The binder covered a surface of a DUF2249 domain-containing protein from Alphaproteobacteria where a pair of loop prolines, a methionine and a phenylalanine form a nonpolar patch, bordered by helical glutamates and a loop arginine. The binder itself was a helical minibinder of 92 residues.

Target sequence: MSSEVPGSSWQDADGLHVDTRGLHPPDPMVAILWHIGRPGQFGPITAYFDRNPIFLLPELEELGWRYEYAMCEPDGVRLILRAAT

Starting binder: HLPLKEQLRGNTLEMVREAALANLQFMYELTRDRARGNPGAVRRATKIFKKAMKKLKNPKATARDIVDTYVAAMKKIRRILQADEARQAALQ

All complexes described here were modelled, and the binding outcomes were predicted from them, so nothing was measured. Each round tested one swap in the binder against the parent sequence, meaning the best design up to that point.

## Round 1: R78P

Predicted affinity following R78P turned out far lower. In binder helix 4, R78 had formed salt bridges with target E59 and E62. Proline held no lasting contact, and the binder docked differently. The swap removed a charge suited to this acidic edge and probably distorted the helix too.

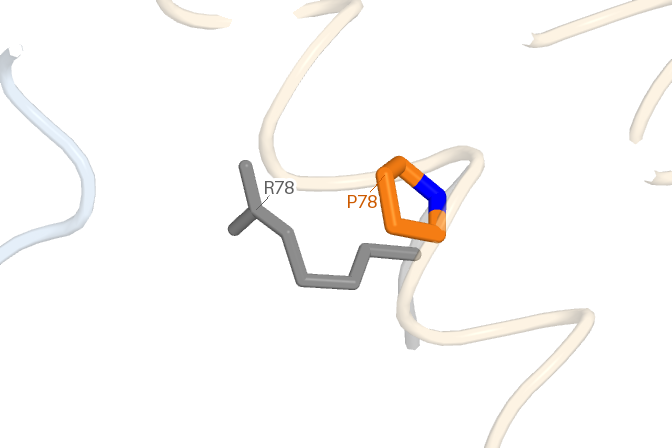
R78P, with the old binder overlaid on the new pose and no target residue near enough to draw; close-ups show old side chains gray, new ones orange and target residues blue. Here and below, any dashes link polar atoms that lie close in one sampled model; the description keeps to bonds found in a majority of the models.

## Round 2: Y70K

It seemed that Y70K left modelled affinity much lower. Y70, also in helix 4, had rested against target F55, and with lysine the binder could not be placed reliably. A positive charge was probably unwelcome beside that aromatic ring.

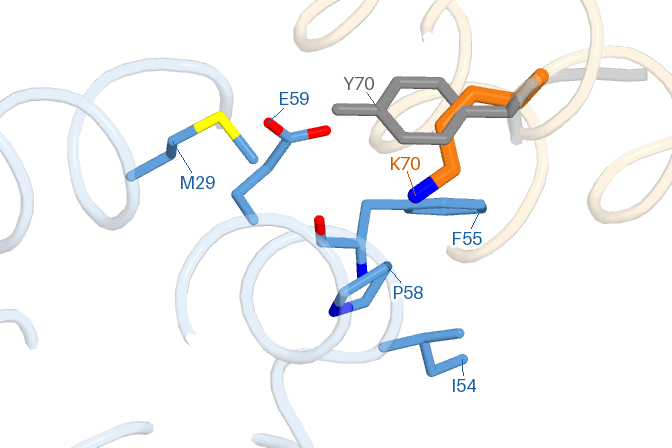
Y70K overlaid on the parent's pose, with target M29, I54, F55, P58 and E59.

## Round 3: V16W

The prediction for V16W placed it about level with the parent sequence, which was retained. In helix 2, tryptophan kept valine's contact with target F55 and also reached I54. Elsewhere, binder F26 and M74 gained target M29 and binder I66 met F55, but binder Q7 lost its backbone hydrogen bond to target N52. The gains and the loss may have cancelled.

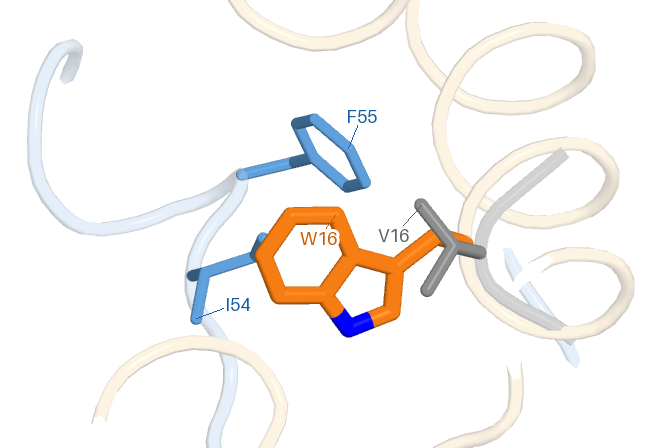
V16W with target I54 and F55.

## Round 4: A19K

Given A19K, the model expected diminished binding. Like alanine, lysine at this helix 2 position lay against target P25 and F55, and it added a hydrogen bond to the backbone of target N52. Bringing a positive charge near target R51 may have cost more than that bond returned.

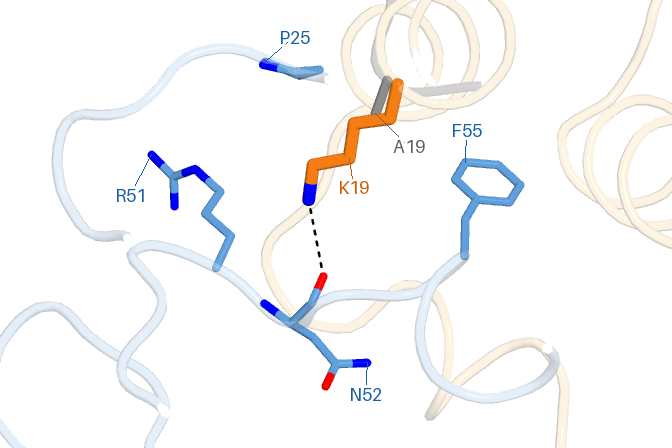
A19K with target P25, R51, N52 and F55.

## Round 5: N23S

With N23S built in, the binder was predicted to be a far looser partner. N23 in helix 2 had nestled against target P26 and M29. Serine only grazed P26, and the binding arrangement changed, suggesting that it was too short to fill the space.

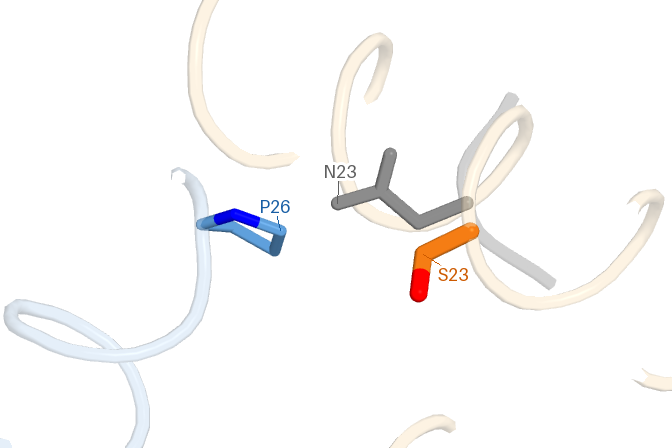
N23S with target P26, the old binder overlaid on the new pose.

## Round 6: L2V

Computed affinity after L2V came out much lower. L2, in the binder's N-terminal loop, had leaned on target Y69, and the valine variant gave no trustworthy complex. The shorter side chain may have failed to reach the ring, though that alone hardly explains so large a drop.

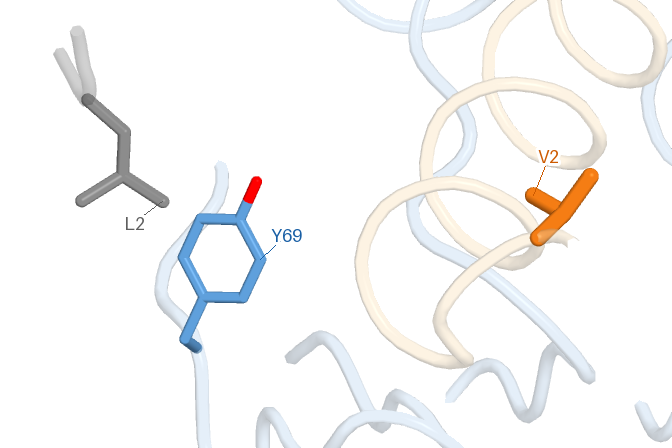
L2V overlaid on the parent's pose, with target Y69.

## Round 7: M27K

M27K appeared to leave predicted affinity far lower. M27 in helix 2 had lain against target M29, whereas the lysine variant found no convincing placement. Lysine is similarly long and flexible, so its charge was the likelier problem beside a nonpolar neighbour.

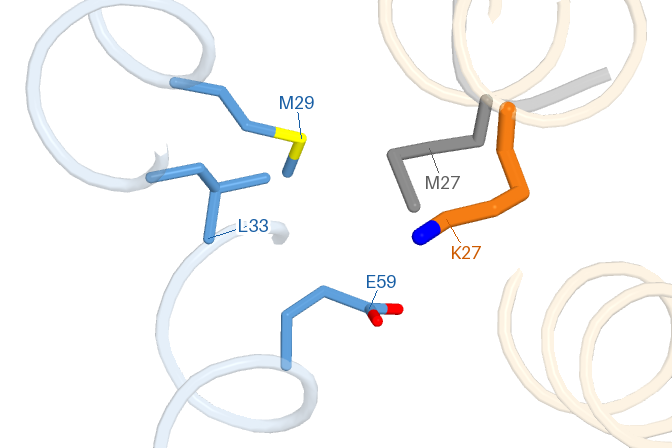
M27K overlaid on the parent's pose, with target M29, L33 and E59.

## Round 8: A22Y

Modelling put A22Y roughly level with the parent sequence, still the starting binder, and the swap was not kept. Alanine and tyrosine both contacted target P25 and P26 from helix 2. Aromatic rings often stack well on proline, but here the extra bulk seemed merely tolerated.

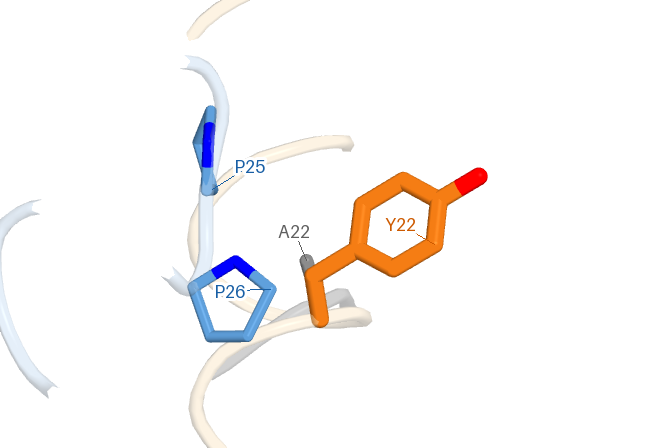
A22Y with target P25 and P26.

## Round 9: M27L

For M27L, the model expected greatly improved binding, and this variant became the parent sequence. Leucine gave up methionine's contact with target M29 and only brushed E59. The gains appeared on binder helix 4, where Y70 hydrogen-bonded to target E59 and M74 reached target P58 and E62. The benefit was plausibly indirect, with a more compact nonpolar side chain letting that helix settle against the target.

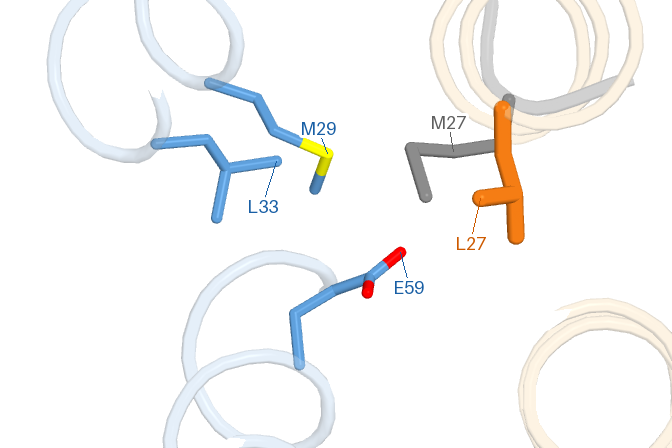
M27L with target M29, L33 and E59.

## Round 10: L27Y

Carrying L27Y, the binder became a much looser partner in the model. Tyrosine pressed against target E59, which leucine had scarcely reached. More direct contact did not help, perhaps because the ring crowded a glutamate that binder helix 4 also engaged.

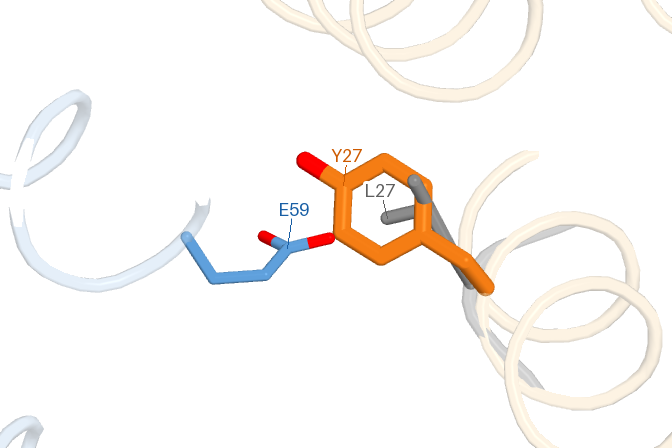
L27Y with target E59.

## Round 11: A19S

Predicted affinity following A19S turned out essentially unchanged, and alanine stayed. Serine made the same contacts with target P25 and F55. Its small hydroxyl apparently fitted without adding anything useful.

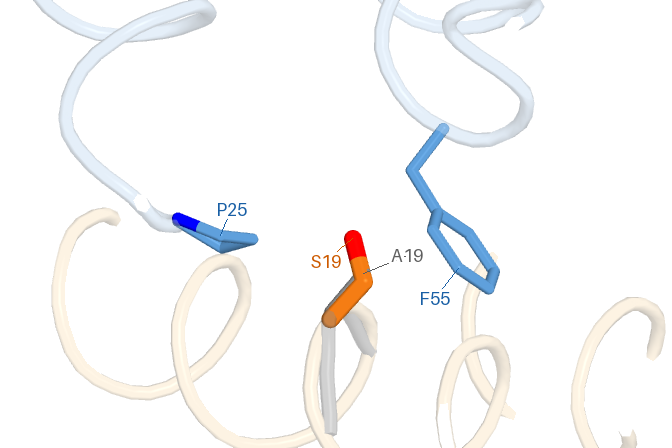
A19S with target P25 and F55.

## Round 12: M74Y

It seemed that M74Y left computed affinity far lower. M74 in helix 4 had spanned target P58, E59 and E62, and tyrosine kept only the glutamates. Binder Y70 lost its hydrogen bond to E59, although binder L27 gained contact with target M29. A rigid ring probably could not follow this surface as methionine had.

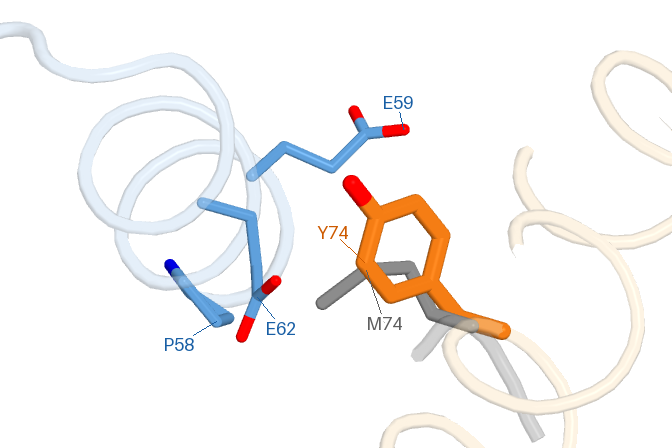
M74Y with target P58, E59 and E62.

## Round 13: N23V

The prediction for N23V placed it far below the parent sequence. Asparagine had contacted target P26 and M29, but no dependable pose emerged with valine. Being nonpolar was evidently insufficient: valine branches close to the backbone, which may have limited its reach and suited the helix poorly.

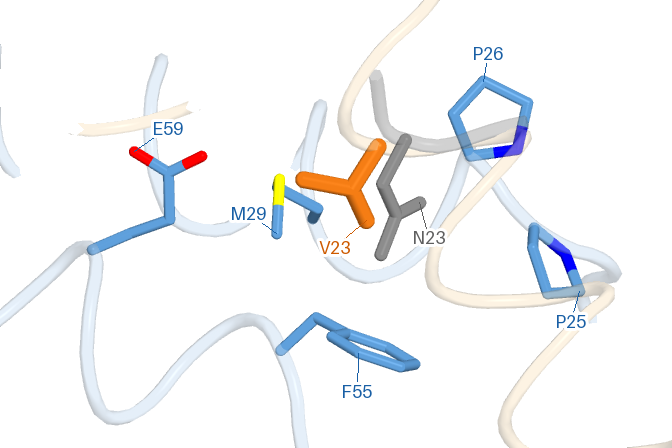
N23V overlaid on the parent's pose, with target P25, P26, M29, F55 and E59.

## Round 14: R78N

Given R78N, the model expected sharply diminished binding. In this parent, R78 paired with target E59 and lay along E62 and L63. Asparagine made no persistent contact, and the binder shifted. Since this echoed proline without so severe a backbone constraint, arginine's length and charge probably mattered in themselves.

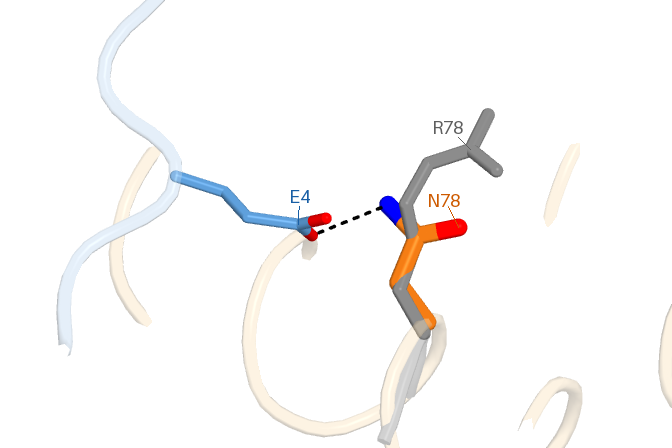
R78N with target E4, the old binder overlaid on the new pose.

## Round 15: R79K

With R79K introduced, the binder was predicted to be a far looser partner. R79 in helix 4 had only skimmed target E62, while lysine held no stable contact and the pose changed. The charge was conserved, and so faint a contact does not explain the size of the loss.

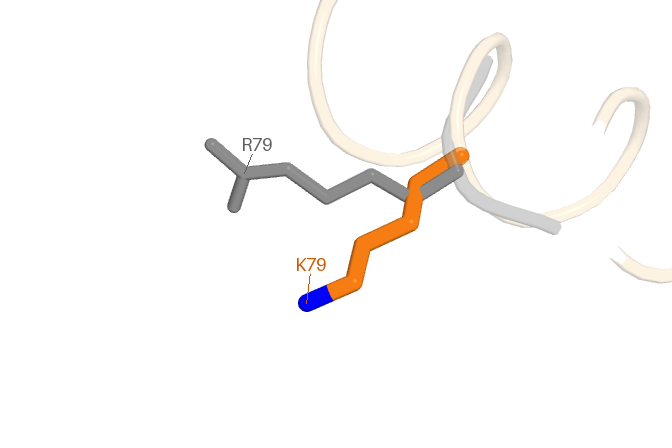
R79K, the old binder overlaid on the new pose, with no target residue close enough to show.

## Round 16: G10E

Modelled affinity after G10E came out much lower. G10 sat in a binder loop, just within reach of target R51. Glutamate formed no lasting pair with that arginine, and the binder sat differently. The loop may have needed a backbone conformation that glycine adopts more easily.

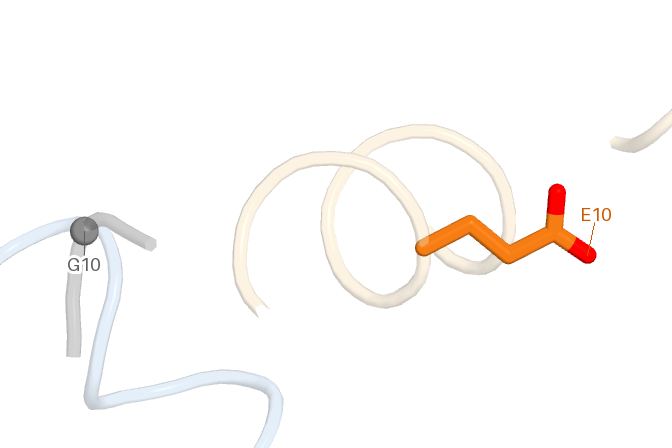
G10E, the old binder overlaid on the new pose, with no target residue within drawing distance.

## Round 17: Y70A

Y70A appeared to leave predicted affinity higher, and it joined M27L in the parent sequence. Alanine still touched target F55, though the hydrogen bond to E59 was gone. Binder N23 gained F55, binder V67 moved from F55 to target I54, and binder R9 met target C72, while binder M74 let go of target P58 and E62. Removing the ring may have let the helices reseat around F55, without the charge that lysine had brought.

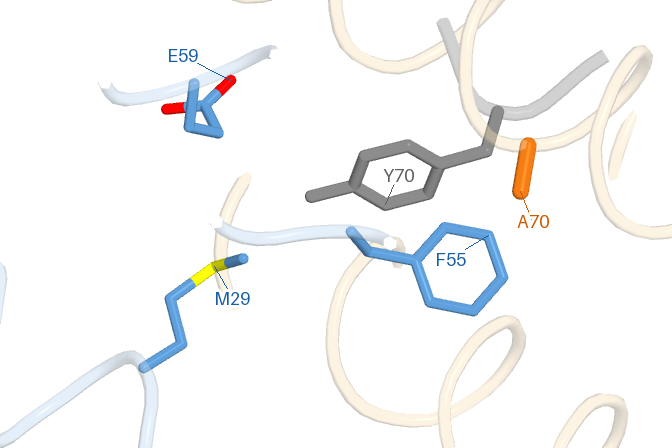
Y70A with target M29, F55 and E59.

## Round 18: A19E

Modelling placed A19E about level with the parent sequence, and it was not carried forward. Glutamate kept the contacts with target P25 and F55 and added a salt bridge to R51. Binder N23 picked up target P26, while binder R9 lost target C72. The nearby arginine may explain why glutamate was tolerated where lysine was not, although the pairing brought no net gain.

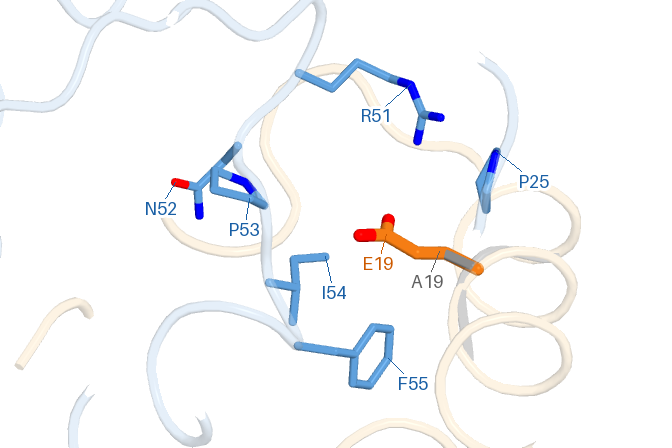
A19E with target P25, R51, N52, P53, I54 and F55.

## Round 19: N23M

For N23M, the model expected weaker binding. Methionine retained asparagine's contacts with target M29 and F55 and added P26. Binder V67 regained F55, and binder R9 lost target C72. These contacts do not clearly explain the decline, but together with serine and valine the result suggested that asparagine's particular size and polarity suited the site.

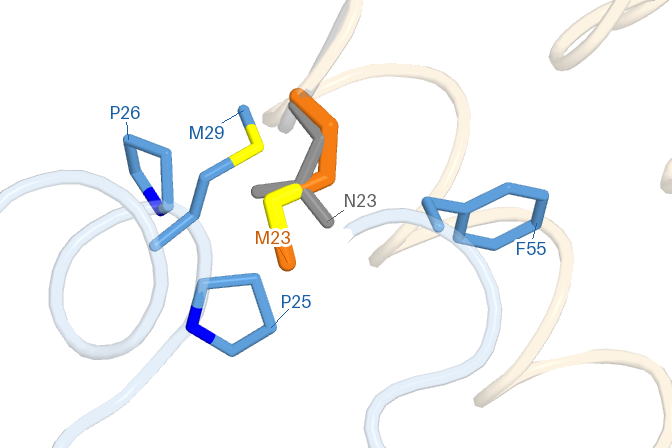
N23M with target P25, P26, M29 and F55.

## What the target wants

The best design was M27L+Y70A, with a confidently modelled interface and predicted binding far better than that of the starting binder.

Final binder: HLPLKEQLRGNTLEMVREAALANLQFLYELTRDRARGNPGAVRRATKIFKKAMKKLKNPKATARDIVDTAVAAMKKIRRILQADEARQAALQ

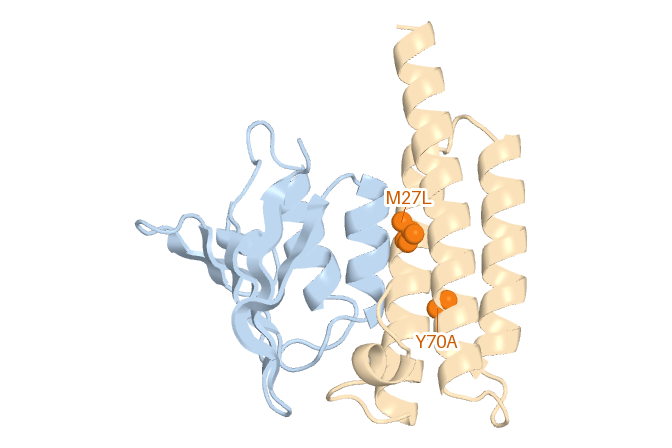
The whole final complex, with the target pale blue, the binder pale orange, and binder L27 and A70 as orange spheres.

In this model, target F55 was surrounded by binder V16, A19, A20 and N23 from helix 2 and A70, V71 and M74 from helix 4, while binder A22 and F26 covered the target's proline loop. Along the acidic edge, binder R78 paired with target E59 and binder R79 with target E62.

The predictions favored compact nonpolar side chains at binder positions 27 and 70, leucine and alanine respectively, with asparagine at 23 and flexible methionine at 74. They also favored keeping arginine at 78 and 79, leucine at 2 against target Y69, and glycine at 10. Binder positions 16 and 22 accepted large aromatics, and 19 accepted serine or glutamate, all without clear benefit. The models argued against lysine at 19, 27 or 70, tyrosine at 27 or 74, and assuming that a conservative swap is safe. Overall, they preferred a close fit around target F55, flanked by arginines facing the glutamates, to simply adding contacts.